The target site on holo-[acyl-carrier-protein] synthase from Nitrosomonas eutropha poses a mixed chemical problem. Acidic and polar side chains lie close to hydrophobic ones across strands, helices and loops, and a binder must make up for the water it displaces from the polar groups it covers. The binder here is a nanobody (VHH).

Target sequence: MIYGIGTDLVDPARIAGSLERYGERFARRVLADSEWSEYVRQTRPEVFLAKRFAAKEAFSKAVGTGLRTPVMFGNIAVQHDTQGKPYFEFHQELIDWIGQRGIVSHHLSISDELTLASAFVVLEK

Starting nanobody: QLQLVESGGGLVQAGGSMRLSCAASRNSDIAVMGWHRQAPGKQRELVAKIGIRGIYYADSVKGRFTISRDNTKNTVYLQMNSLKVEDTAVYYCAADEFGKVLRYWGQGTQVTVSS

The two are predicted to dock like this:
């Protein structure tokens, strides 16, 4: 049964502007600690961050609260399976909170084209 | 469901070494395995984890601890070197399945580092 859905669109140019203005401080706000090693290897960090930002915003919309503790960027990591399919890894605090809401599984799709990153999240109960 | 069984804990002197093991009841659908620890009176904290694309260590253990995974035995290991009294804790194995919210936990193994 579907608990909720969320989508978000992010322009990498806006992310590039934030990186120019705030440097690594901005990236640290978007990323969980476990995402950092992959981030530092990116040749196009603004595209990488745009996809992560979109995915985490889409998640926050799917749960219905937006970004409010414990639904925070640092508590959400985007990882990929052996086939390159994205999925979420959650900090324990967030696992407990979403579990209390009856959410048992999630689906994440991320796409980018030209000047746009998009994400779509489905949460199941 | 998925079961995790830790082994290898015990008492060790500061500066010593110890290796923890955690066997999973199955290997399919496991995205991430890792180790957390809980010292007396403190919150459980992530120590190290190993996934498809990489390895993460907490700053407090970098350079001293090494995580590895043997997929043929469905087992994750934590090699702990240069142990400090501050490393004294119950160590828990954890595993996440792809696309699931629930995190699975072992029952924990005590590591005690004496000065």

All structures are computed, and the effect of each replacement is inferred from the modelled interface rather than measured. Numbering runs sequentially along each chain, without an antibody scheme. Each variant is compared with the template, the best design so far.

## Variant 1: Lys100Phe

What follows when Lys100Phe puts an aromatic ring in the nanobody's CDR3?

Result: The variant is predicted to bind more weakly, and the template stays. Lys100 only grazes target Val104, Ser105 and His106. The Phe100 variant cannot be placed reliably, so the contacts leave the loss unexplained.

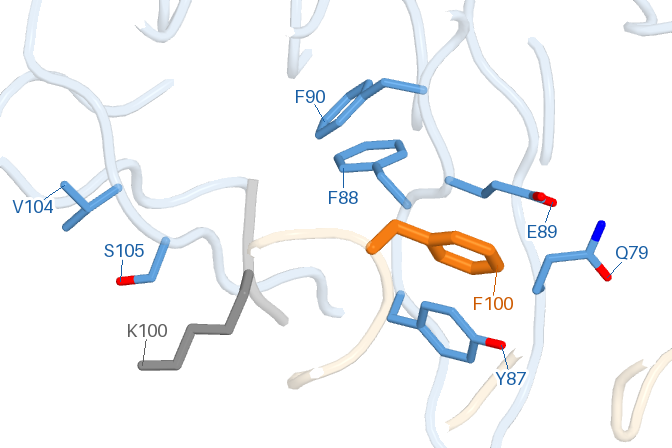
Lys100Phe is laid onto the template's pose, with the old side chain gray, the new one orange and target residues, including Val104 and Ser105, blue. These views use one predicted model apiece and draw its polar contacts as dashes; a bond that most other predictions lack is treated as absent in the text.

## Variant 2: Lys49Gln

How does Lys49Gln, a neutral amide for a positive charge in CDR2, affect the design?

Result: A much weaker binder is expected, so Lys49 remains. The lysine lies against target Glu89 and forms a salt bridge with it, while the glutamine variant has no dependable pose. Losing the charge pair may contribute, but one replacement cannot show that charge is required.

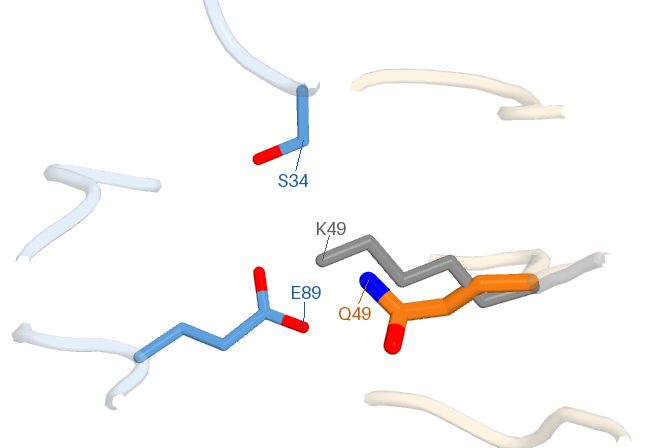
Lys49Gln is overlaid on the template's pose beside target Ser34 and Glu89.

## Variant 3: Val101Ser

What does a small polar side chain do in CDR3, as in Val101Ser?

Result: It is predicted to be very harmful and is dropped. Val101 nestles against target Ile95, Ile98, Ile103 and Val104, sharing a backbone hydrogen bond with Val104. Serine yields no reliable complex, probably because it covers this hydrophobic patch poorly.

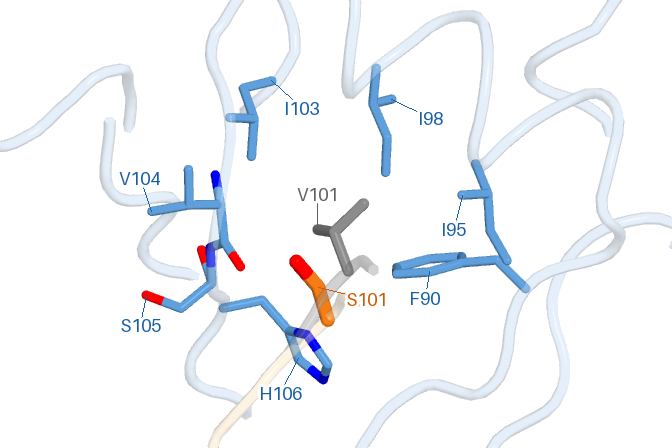
Val101Ser is overlaid on the template's pose among target Ile95, Ile98, Ile103 and Val104.

## Variant 4: Val101Trp

How does the same position respond to a large ring, Val101Trp?

Result: Predicted binding is far weaker, and valine stays. Its hydrophobic contacts give way to an uncertain pose. Tryptophan offers ample nonpolar surface but may be too bulky where the two backbones pair.

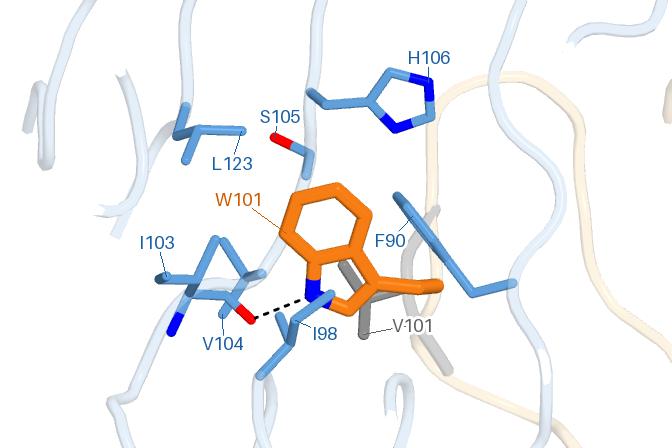
Val101Trp is shown with target Phe90, Ile98, Ile103 and Val104.

## Variant 5: Val32Thr

What happens when Val32Thr exchanges a methyl group for a hydroxyl in CDR1?

Result: This variant is predicted to bind much more tightly and becomes the template. Val32 merely brushes target Tyr87 and Glu89, whereas Thr32 rests against Glu89 and hydrogen-bonds to it. The gain plausibly comes from giving the carboxylate a donor with almost no change in shape.

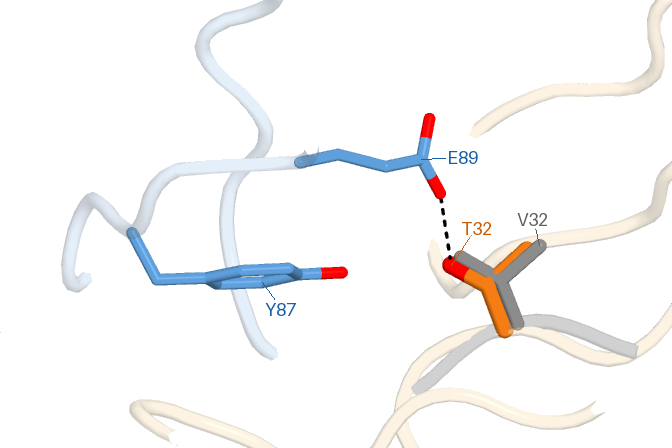
Val32Thr appears beside target Tyr87 and Glu89.

## Variant 6: Tyr56Arg

What is the effect of adding a positive charge to CDR2 through Tyr56Arg?

Result: The variant is expected to be a far weaker binder and is set aside. Tyr56 lies against target Asp33 and Ser34. Arg56 forms a salt bridge with Asp33, but binder Thr32 loses its hydrogen bond and packing with target Glu89, and binder Arg53 its packing with target His80. The new charge pair apparently cannot repay those losses.

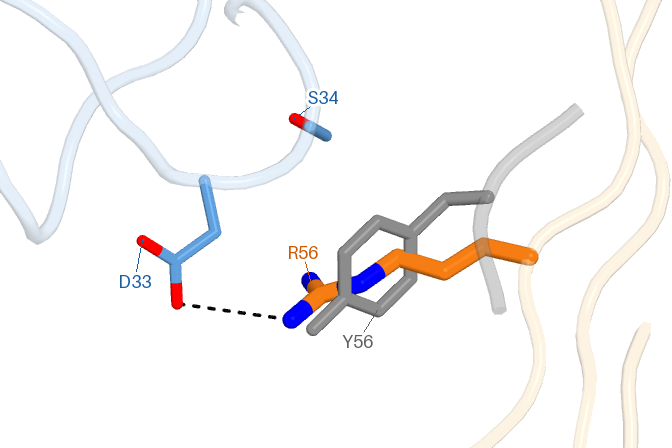
Tyr56Arg is drawn with target Asp33 and Ser34.

## Variant 7: Phe98His

How does a smaller, more polar ring fare in CDR3 with Phe98His?

Result: The replacement is predicted to be strongly harmful and is not kept. Both rings contact target Asp81 and Tyr87. Elsewhere, binder Thr32 loses its packing with target Glu89, and binder Arg103 its hydrogen bond to target Gln92. Histidine may be costlier to bury and may shift neighbouring contacts.

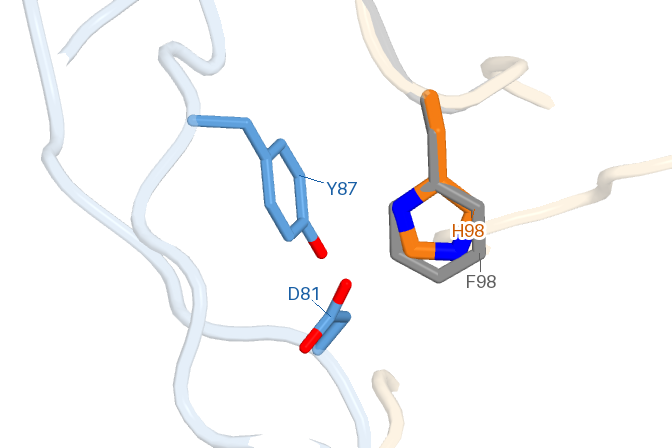
Phe98His is shown against target Asp81 and Tyr87.

## Variant 8: Lys100Asn

What does Lys100Asn, a short neutral amide in CDR3, do to the template?

Result: Binding is predicted to be much weaker, so lysine stays. Its contact with target Val104, Ser105 and His106 is marginal, yet the asparagine variant has no trustworthy pose. Such light contacts do not explain the loss.

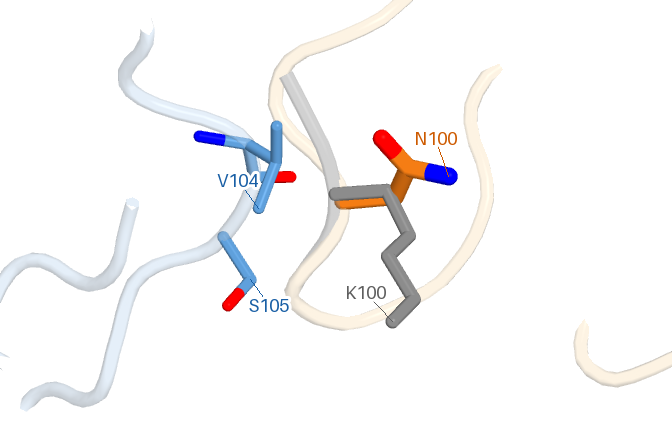
Lys100Asn appears near target Val104 and Ser105.

## Variant 9: Arg103Leu

What follows from making a charged CDR3 position nonpolar with Arg103Leu?

Result: A much weaker binder is expected, and the template is unchanged. Arg103 hydrogen-bonds to target Gln92 and the backbone of Phe90 while leaning on Ile95. Leucine's side chain cannot donate these bonds, which may be why no reliable complex emerges.

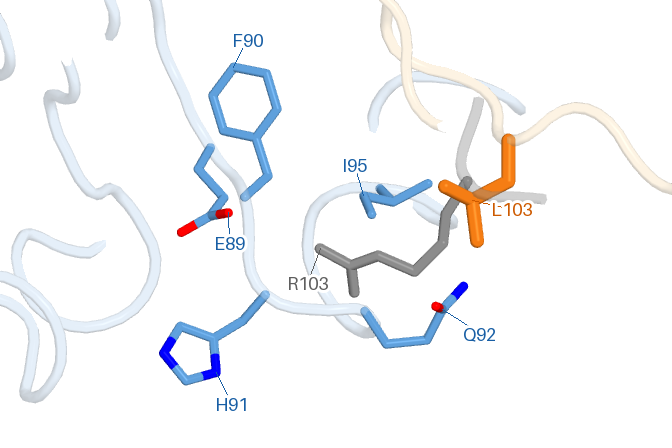
Arg103Leu is drawn with target Phe90, Gln92 and Ile95.

## Variant 10: Lys100Tyr

How does Lys100Tyr, bringing a ring with a hydroxyl, compare with the template?

Result: It is predicted to bind far more weakly and is discarded. Tyr100 settles against target Val104, where lysine only skims Val104, Ser105 and His106. The closer contact offers no explanation for the decline.

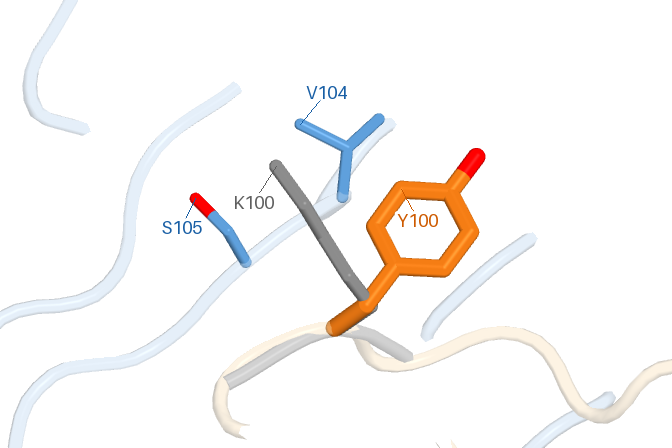
Lys100Tyr is shown beside target Val104 and Ser105.

## Variant 11: Phe98Leu

What happens when Phe98Leu trades a CDR3 ring for a branched aliphatic side chain?

Result: The replacement is predicted to be helpful and joins Thr32 in the template. Phe98 contacts target Asp81 and Tyr87; Leu98 keeps only Tyr87, which binder Ile52 now also touches. Taken with the histidine result, this suggests that a compact nonpolar group suits the spot.

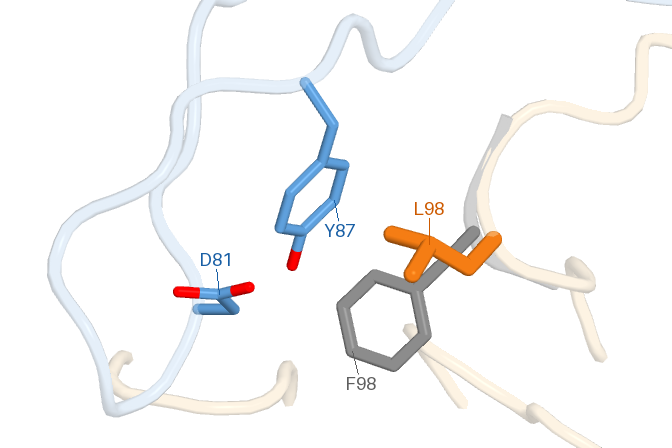
Phe98Leu appears with target Asp81 and Tyr87.

## Variant 12: Val101Tyr

What does Val101Tyr do at the target's hydrophobic patch?

Result: Far weaker binding is predicted, and valine is retained. Valine fits against the target's isoleucines, but the tyrosine variant cannot be positioned with confidence. Alongside serine and tryptophan, this points to a need for both modest size and nonpolar character.

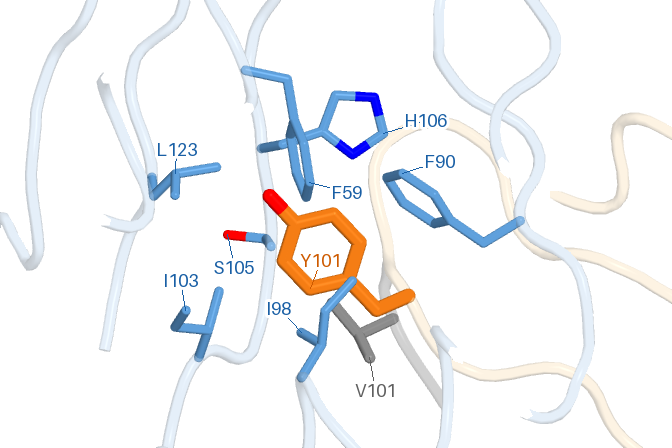
Val101Tyr is drawn among target Phe90, Ile98, Ile103 and His106.

## Variant 13: Lys49Asn

How does the short amide of Lys49Asn fare in CDR2?

Result: It is predicted to be harmless, with no clear gain, so Lys49 stays. The salt bridge to target Glu89 disappears, Asn49 hardly reaches that residue, and binder Thr32 loses its packing there. The bridge therefore seems dispensable in this template. Glutamine was tried before Thr32 was present, so the contrast could reflect either side chain or background.

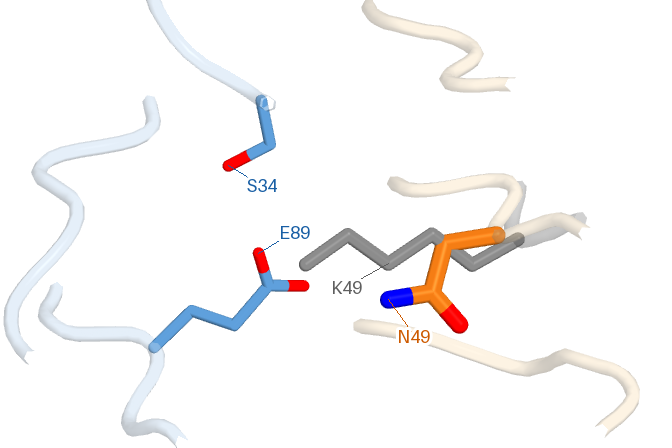
Lys49Asn is shown with target Ser34 and Glu89.

## Variant 14: Gly54Asn

What comes of adding a side chain in CDR2 through Gly54Asn?

Result: The variant is expected to be a stronger binder and becomes the template. Gly54 has no consistent target contact, while Asn54 rests on target Gln79. Binder Asp96 also no longer sits close to the like-charged target Glu89. Added contact and reduced repulsion may both contribute.

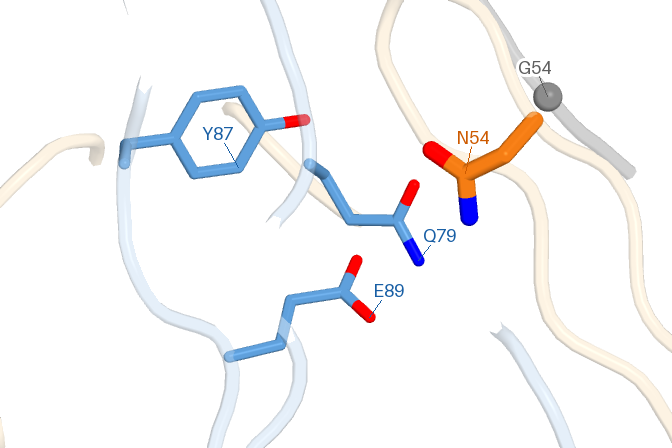
Gly54Asn appears with target Gln79, Tyr87 and Glu89.

## Variant 15: Arg103Phe

How does an aromatic ring compare with arginine in CDR3, as in Arg103Phe?

Result: This replacement is predicted to be very harmful, and arginine remains. Phe103 lies against target Gln92 and Ile95 but lacks the hydrogen bonds to Phe90 and Gln92. Binder Lys49 and Trp105 gain packing while Thr32 loses it. As with leucine, nonpolar contact seems a poor substitute for arginine's donors.

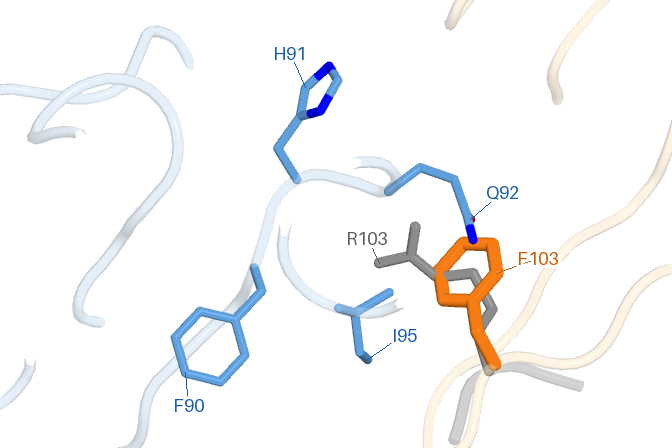
Arg103Phe is drawn beside target Phe90, Gln92 and Ile95.

## Variant 16: Lys100Asn

What does Lys100Asn do in a template that now carries Leu98 and Asn54?

Result: The variant is again predicted to bind much more weakly and is dropped. Here Lys100 hydrogen-bonds to target Ser105 and, through its own backbone, to His106, whereas Asn100 only grazes them and Val104. Binder Lys49 and Val101 gain packing and Thr32 loses it. The missing bonds may matter, though they cannot explain the earlier losses at this position.

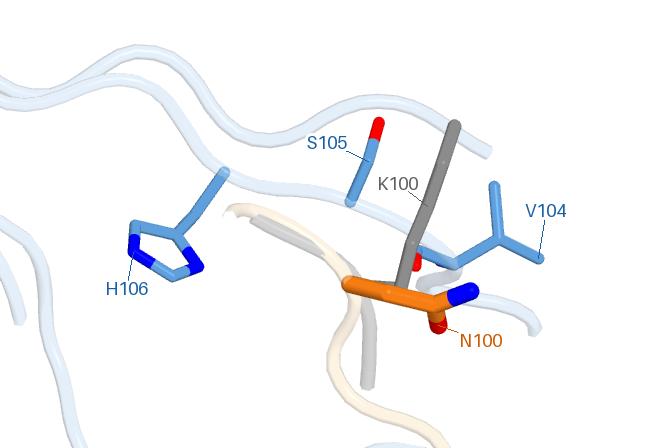
Lys100Asn is shown with target Val104, Ser105 and His106.

## Variant 17: Ile52Ser

What happens when Ile52Ser makes a CDR2 side chain small and polar?

Result: Weaker binding is predicted, so Ile52 stays. Isoleucine contacts target Asp81, Thr82 and Tyr87; serine loses Tyr87 but hydrogen-bonds to the target's His80 backbone. Binder Asn54 trades its packing for hydrogen bonds to target Glu38, Arg41 and Gln79, and binder Arg53 loses packing with target Asp81. The new bonds, which compete with water, probably do not offset the lost packing.

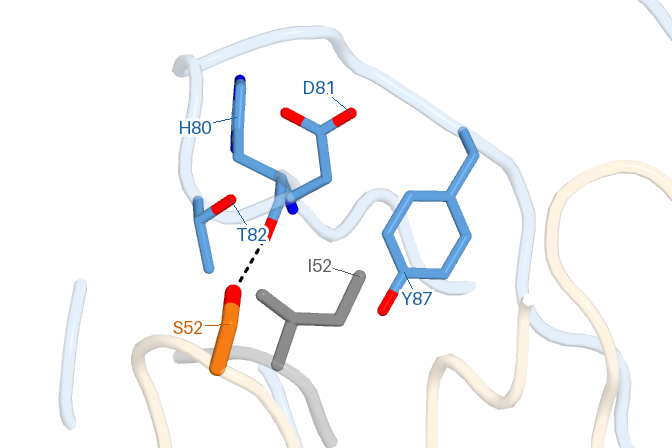
Ile52Ser appears among target His80, Asp81, Thr82 and Tyr87.

## The final design

The best design is variant 14, which carries Val32Thr, Gly54Asn and Phe98Leu. It is predicted to bind far more tightly than the start, with a confidently modelled interface.

Final nanobody: QLQLVESGGGLVQAGGSMRLSCAASRNSDIATMGWHRQAPGKQRELVAKIGIRNIYYADSVKGRFTISRDNTKNTVYLQMNSLKVEDTAVYYCAADELGKVLRYWGQGTQVTVSS

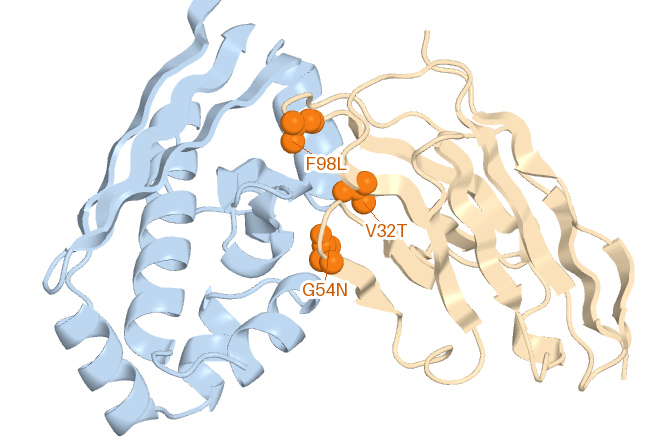
The whole final complex shows the target in pale blue and the binder in pale orange, with Val32Thr, Gly54Asn and Phe98Leu as orange spheres.

## What this target wants

In the binder's CDR3, the predictions favor compact nonpolar side chains: Leu98 against target Tyr87, and Val101 against target Ile98, Ile103 and Val104. Binder Gly99 and Val101 pair with the target's backbone at His106 and Val104. Arginine is favored at binder position 103, apparently for its hydrogen bonds, and lysine at 100 for less clear reasons.

In CDR1 and CDR2, they favor a small donor, Thr32, facing target Glu89, and packing from Ile52 near target Tyr87, Asn54 on target Gln79 and Tyr56 on target Asp33 and Ser34. Binder position 49 accepts lysine or asparagine in the template where both are compared, while glutamine fares poorly in the starting design.

The predictions disfavor serine or large rings at binder position 101, nonpolar replacements at 103, rings or asparagine at 100, and histidine at 98. They also argue against giving up packing at 52 or 56 for extra hydrogen bonds or a salt bridge.